# A two-helix grip on a putative hemerythrin

A glycine sat on the exposed side of one target helix, leaving a gap where any other residue would have put a side chain. Leucines lay beside it, and acidic and basic residues surrounded the patch. The target was a putative hemerythrin from Acidicapsa, possibly a single domain of that protein, and the design facing it was a 64-residue minibinder.

Target sequence: MWNHACSVGIEAMDDQHGVLMDTLNELLTALARGAGQTAVRQLMERLIGLTRLHFQSEERLMERYAFPGLAAHAEEHQRLLNKLARWHGQALQGAGSELRGVVEGLREWFQTHTEGADQEYGPWLREHGVR

Starting binder: MSRRMKRAIAKAYLSLMRLRAREGGRPYDPDAAVASFREFLPKVTSDLGDRRESVELFEELMAQ

Folding the sequences together gives this model.
Amino acid sequence: MWNHACSVGIEAMDDQHGVLMDTLNELLTALARGAGQTAVRQLMERLIGLTRLHFQSEERLMERYAFPGLAAHAEEHQRLLNKLARWHGQALQGAGSELRGVVEGLREWFQTHTEGADQEYGPWLREHGVR
Amino acid sequence: MSRRMKRAIAKAYLSLMRLRAREGGRPYDPDAAVASFREFLPKVTSDLGDRRESVELFEELMAQ
Repeated sequence: MWNHACSVGIEAMDDQHGVLMDTLNELLTALARGAGQTAVRQLMERLIGLTRLHFQSEERLMERYAFPGLAAHAEEHQRLLNKLARWHGQALQGAGSELRGVVEGLREWFQTHTEGADQEYGPWLREHGVR
Repeated sequence: MSRRMKRAIAKAYLSLMRLRAREGGRPYDPDAAVASFREFLPKVTSDLGDRRESVELFEELMAQ
């Protein structure tokens, strides 16, 4: 379960971070229980779609309020999106035993990103009246 | 998908569309927004019931 310690101080972003973490945890639970390939693929595709939506939302919000760190932040996002595209292609080829490790690494990435880079935009946005 | 997750996704998508409309200097078009959200939903769910409820939630949020 995602904890309030990961808040960036922007309600919409905190809500979206929670949705992503819930999806990651659901995927890990499905893998631990040996869920079928169809269920796992559906959760993977959900995670990828939600990640893309979330990154677009963050970047547009940062752009709207001229956050100076936008370019570096978007570069981190693009690197993850590239990894997700490779992961999706590999999963279609049946690399099941390494899949749990990949999902655990993704969860760690999101935690680290939220606790680090995402914390930089929160004070900026709040100073500009975003809640 | 839970109702809470569907609402959060709808809220996120609506917020993104409103930001894009402001950047383009164009009036927000509710019918186009719903159509766009419908096209997005297959990327996050294959369940037709989820899609219907998500659209209903999206429309409720637009009305607020």

Every structure and every effect on binding described here was predicted by computation, and none was measured. In each round, a script made one or more replacements in the incumbent, the best design up to that point, and the variant was compared with it.

## The second helix and the glycine patch

In round 1, V44->A was predicted to diminish binding sharply. The binder's V44, in its second helix, had rested against target G49 and L50 while making a backbone hydrogen bond to target R46. Alanine kept the hydrogen bond but lost the packing. A lone methyl group was probably too short to reach the surface that the glycine left open.

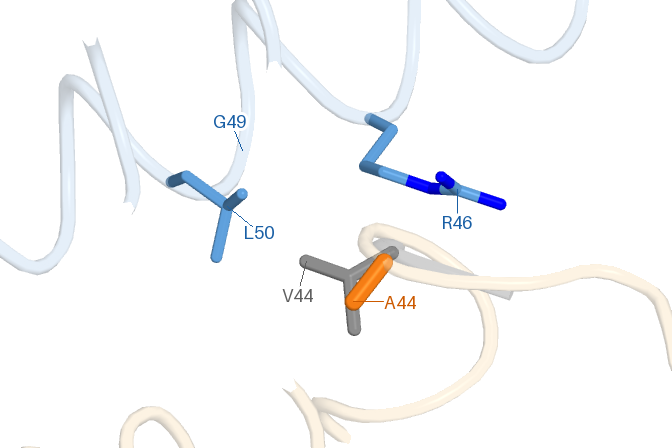
V44->A near target R46, G49 and L50, with the old side chain in gray, the new one in orange and the target's residues in blue. Each close-up shows one of several predicted models, with close polar atoms joined by dashes; a bond that most other predictions lack is treated as absent in the text.

Round 2 tried V44->I, which was predicted to boost binding. Isoleucine preserved valine's contacts and also lay against target R46, while binder I9 gained a contact with target V19. Isoleucine is branched like valine but has one more carbon, which plausibly filled the space more fully. This variant became the incumbent.

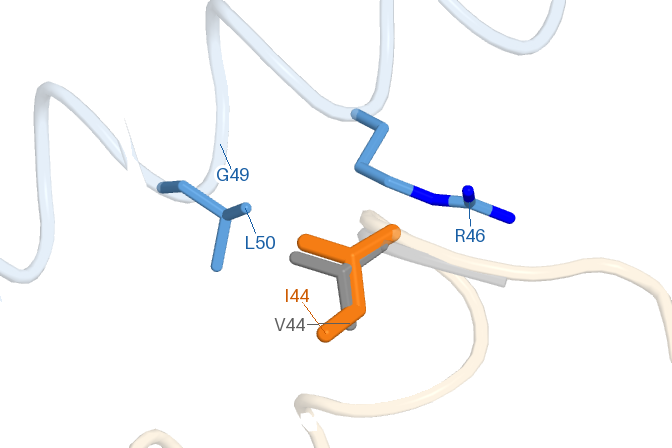
V44->I with target R46, G49 and L50.

## The rim and the hydrophobic middle

R22->W, in round 3, was predicted to diminish binding and was dropped. The binder's R22, late in the first helix, had stood close to target R64, pairing two positive charges. Tryptophan removed that pairing but only grazed R64. Relieving an apparent repulsion was not enough, perhaps because the large ring found little to cover.

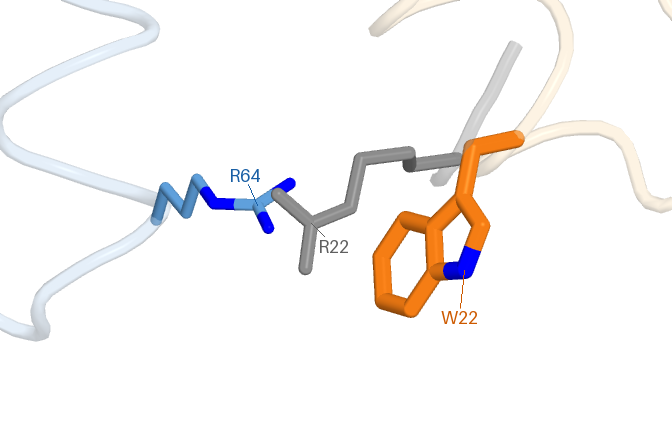
R22->W beside target R64.

Predicted binding also diminished with R4->E in round 4. Near the start of the first helix, binder R4 had formed a salt bridge with target D22, whereas glutamate merely brushed the target's M1. Reversing the charge gave up a complementary pair, the likely cost, and the incumbent kept its arginine.

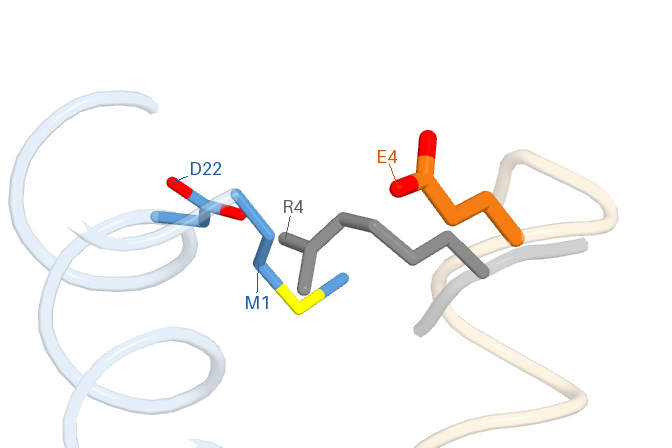
R4->E with target M1 and D22.

Round 5 brought I9->W and a large drop in predicted binding. Binder I9 had sat on the inward face of the first helix, against target V19 and L50. With tryptophan there, the binder could not be placed reliably, so no new contacts could be read. The rigid double ring may have been too big for the space, and it was rejected.

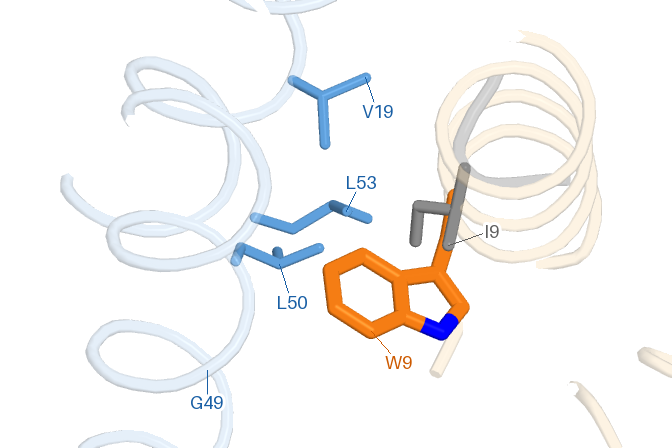
I9->W among target V19, G49, L50 and L53.

F40->A/K43->L, the pair in round 6, was predicted to diminish binding severely. In the binder's second helix, F40 had covered target L53, while K43 had only skimmed target E45 and R46. The variant had no dependable docked position and was discarded. Losing the phenyl ring was a reasonable suspect, but the effects of the two replacements could not be separated.

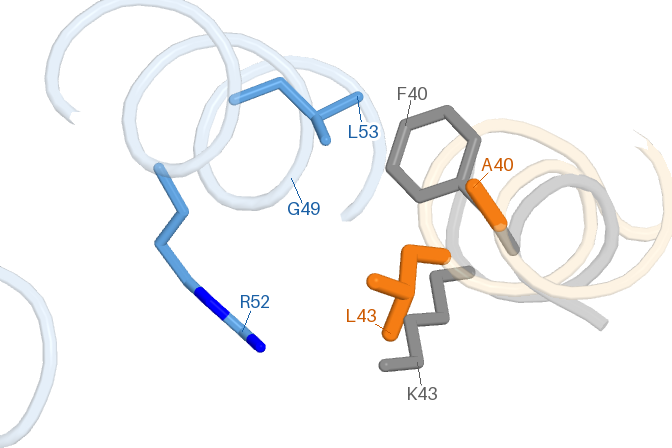
F40->A/K43->L with target G49, R52 and L53.

In round 7, K43->F alone greatly diminished predicted binding. Like the lysine, phenylalanine hardly reached target E45 and R46. Elsewhere, binder I9 lost target V19 and binder L19 lost target R64. The local contacts did not explain so large an effect, but the result warned against blaming round 6 entirely on F40. Lysine stayed.

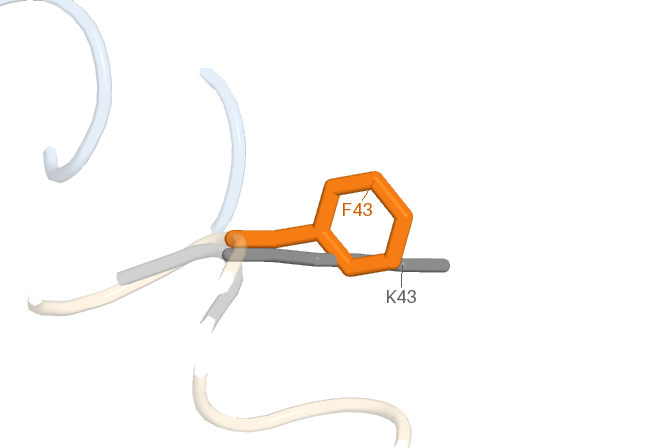
K43->F, with no target residue near enough to be drawn.

Round 8 combined R22->Y/S46->L, and binding was predicted to diminish. Tyrosine lay against target R64, removing the close positive pair. In the loop after the binder's second helix, leucine traded serine's hydrogen bond to target Q42 for simple packing against it. Either the lost bond or another aromatic ring at position 22 could have been responsible, and neither replacement was kept.

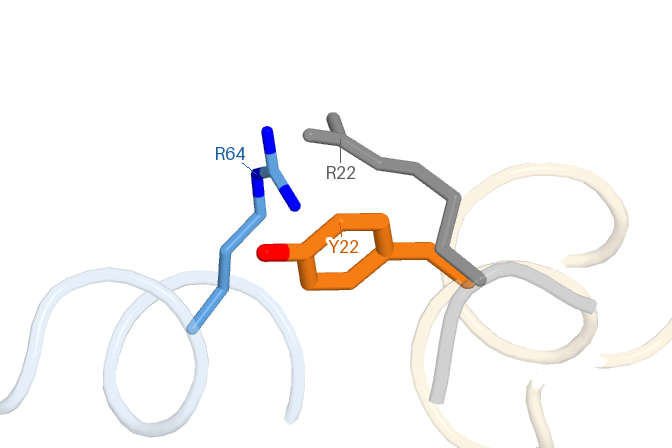
R22->Y, from the paired replacement, beside target R64.

Y13->F left predicted binding essentially unchanged in round 9. Both rings lay against target L53 from the binder's first helix, suggesting that the ring made the contact and the hydroxyl added little. The incumbent retained tyrosine.

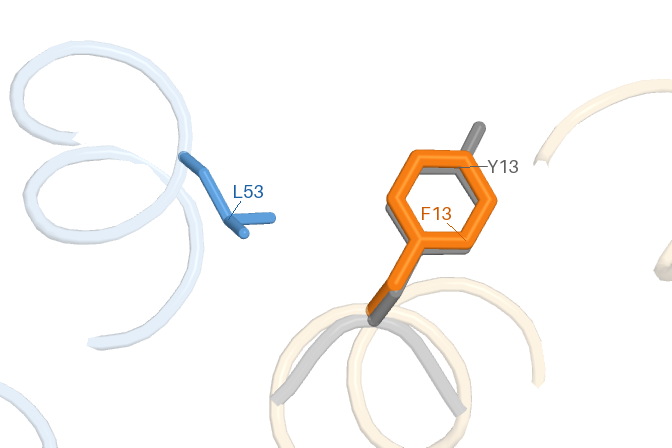
Y13->F against target L53.

## The first helix and its charged neighbors

In round 10, S15->R was predicted to boost binding. Binder S15 had made no lasting contact, whereas arginine reached the target's A12. Binder L16 also gained target L53, although binder L19 lost target R64. The longer side chain may have extended the interface or helped settle the helix in this arrangement. R15 joined I44 in the incumbent.

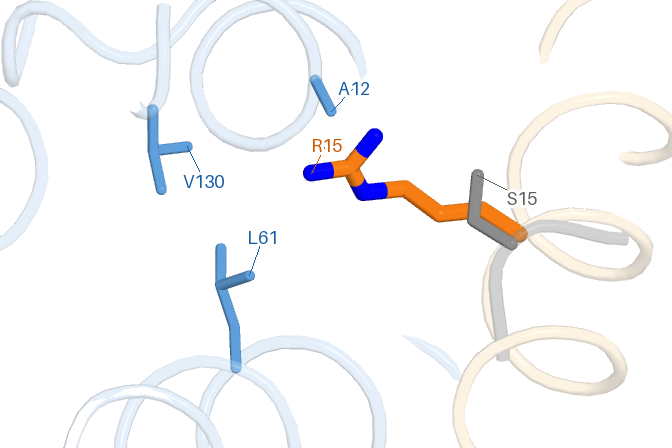
S15->R with target A12, L61 and V130.

A8->K/R20->E followed in round 11 and was predicted to boost binding. Binder A8 had scarcely reached target V19. Lysine laid its hydrocarbon stem against that valine and formed a salt bridge with target D22. Binder R20 had hydrogen-bonded to target Q56 but pressed against the like-charged R60, with which glutamate now formed a salt bridge.

The binder also shifted. Its M5 gained target D22, its R15 gained target E11, and its A12 moved from target Q16 to D15, while its L16 left target Q56 and R60. Better charge matching at both ends of the helix was a plausible explanation, though neither replacement could be credited alone. Both entered the incumbent.

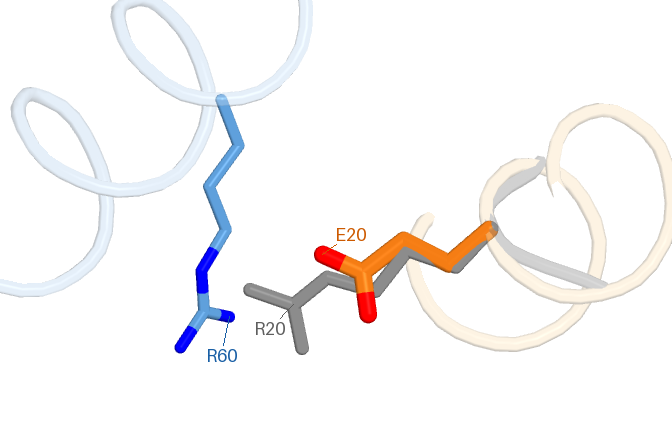
R20->E beside target R60, with the old binder laid onto the new pose.

With L19->K in round 12, binding was predicted to diminish. Binder L19 had rested on target L61. Lysine kept that contact and added a hydrogen bond to the backbone of target R131, but binder E23 lost its hydrogen bond to target Y65 and its contact with V130. A charged group was probably a poor substitute for leucine on this nonpolar spot, so L19 remained.

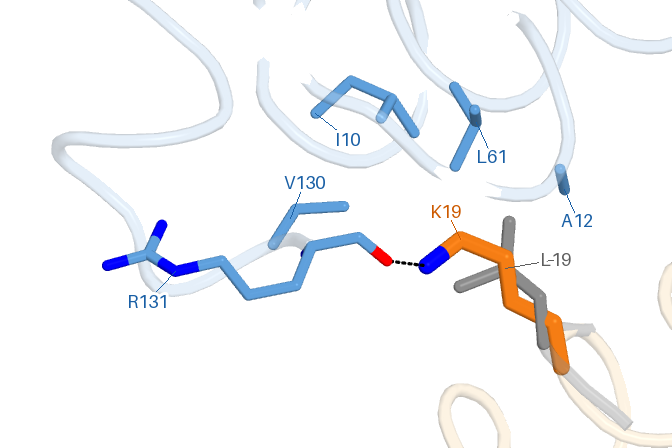
L19->K among target I10, A12, L61, V130 and R131.

## Across both helices

Round 13 paired R4->Y/I44->R, which was predicted to diminish binding steeply. By then binder R4 only grazed target D22, and tyrosine did the same. At position 44, arginine abandoned target R46, G49 and L50, forming a salt bridge with target E45 while lying against the like-charged R41. Binder I9 and P42 gained target R46, and binder L16 gained S57. Vacating the glycine patch echoed round 1 and was the likelier cause, although it was not isolated. The pair was rejected.

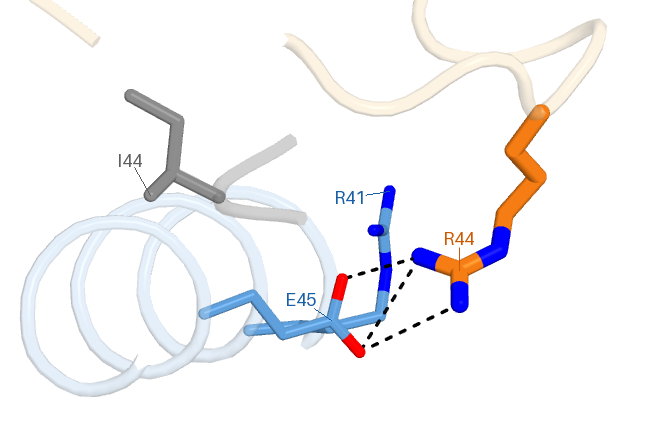
I44->R near target R41 and E45, with the old binder laid onto the new pose.

R22->Q made no appreciable difference to predicted binding in round 14 and was not adopted. Binder R22 now only brushed target R131, and glutamine had no persistent partner. The position apparently tolerated a flexible polar residue better than a bulky ring. Binder E23 again lost target V130, so that contact alone seemed dispensable.

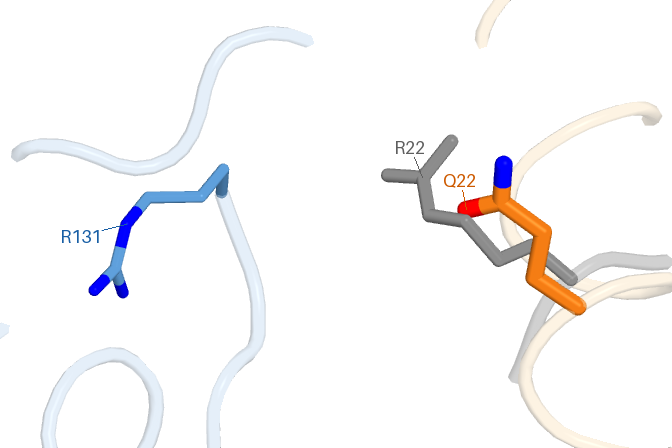
R22->Q near target R131.

In round 15, Y13->F/L19->K was predicted to diminish binding markedly. Phenylalanine still met target L53, and lysine still met L61, now without its bond to R131. Binder A12 lost target D15 and binder E23 lost V130, while binder L16 gained S57. Lysine had already been unfavorable alone, but the contacts did not clearly explain why this pair fared worse still. It was set aside.

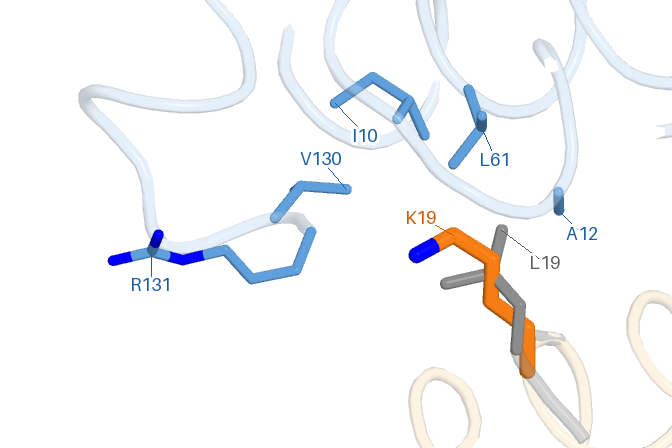
L19->K, from the paired replacement, with target I10, A12, L61, V130 and R131.

Predicted binding diminished with M5->L/L16->Q in round 16. Binder M5 had leaned on target D22, whereas leucine made only glancing contacts nearby. Binder L16 had covered target L53, but glutamine instead lay against target S57 and hydrogen-bonded to target Q16. The new bond may not have repaid the lost hydrophobic packing, though either replacement could have contributed. The incumbent stood.

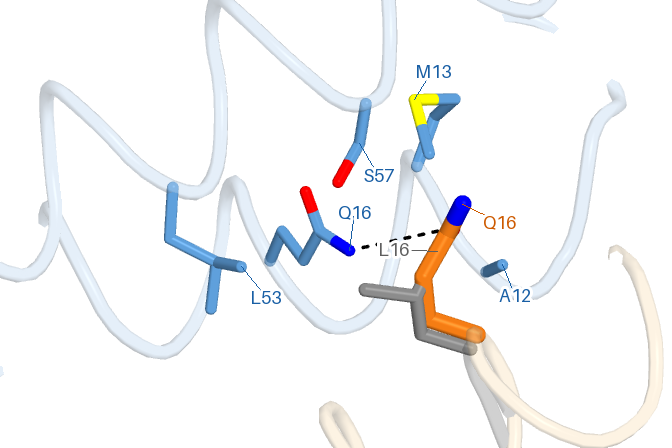
L16->Q among target A12, M13, Q16, L53 and S57.

G24->R/I44->Y, in round 17, was predicted to diminish binding. At the end of the binder's first helix, arginine hardly touched target R64, just as glycine had. Tyrosine retained isoleucine's contacts with target R46, G49 and L50, but binder L16 lost target L53. The ring might have propped the helices away from the surface, or the lost glycine might have mattered. Neither was carried forward.

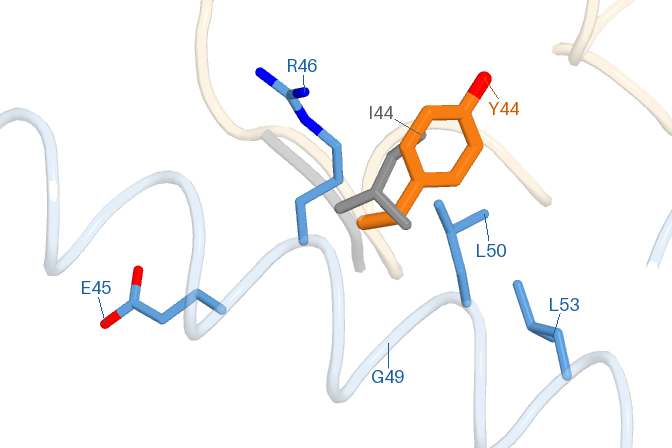
I44->Y with target E45, R46, G49, L50 and L53.

Round 18 made the reversal R15->S, and predicted binding held about level. Binder R15 had contacted target E11 and A12 and formed a salt bridge with D15. Serine kept A12 and hydrogen-bonded to D15, while binder K11 gained salt bridges with target E11 and D15. That compensation could explain why arginine helped in round 10 yet was replaceable after the binder shifted. The incumbent kept R15.

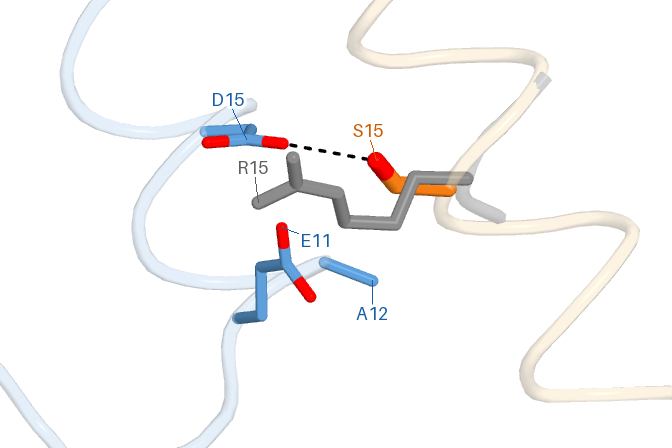
R15->S with target E11, A12 and D15.

## The whole interface

The best design was the incumbent from round 11, carrying A8->K/S15->R/R20->E/V44->I. It was predicted to bind far better than the starting design, and its interface was modelled with confidence.

Final binder: MSRRMKRKIAKAYLRLMRLEAREGGRPYDPDAAVASFREFLPKITSDLGDRRESVELFEELMAQ

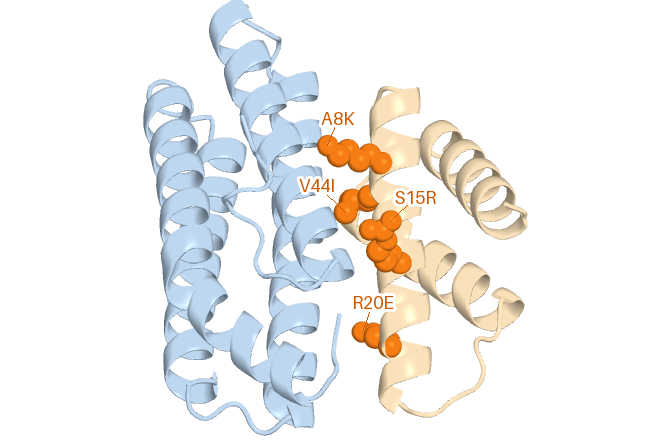
The final complex, with the target in pale blue, the binder in pale orange and the side chains that differ from the start as orange spheres.

The predictions favored a closely fitted hydrophobic middle. Binder position 44 was best served by isoleucine over target G49 and L50, and position 9 by isoleucine against L50. Target L53 was covered by an aromatic ring at binder position 13, either tyrosine or phenylalanine, together with L16 and F40, although those two were changed only in pairs. Binder position 19 favored leucine against target L61.

Around that middle, the predictions favored complementary charges: binder K8 by target D22 and binder E20 by target R60, supported as a pair. Arginine suited binder position 15 near target E11 and D15, though serine served about as well in the final arrangement.

The predictions argued against alanine at binder position 44, tryptophan at 9 or 22, glutamate at 4, lysine at 19 and phenylalanine at 43. Variants that gave up packing on target G49, L50 or L53 for a new hydrogen bond or salt bridge were also predicted to bind more weakly.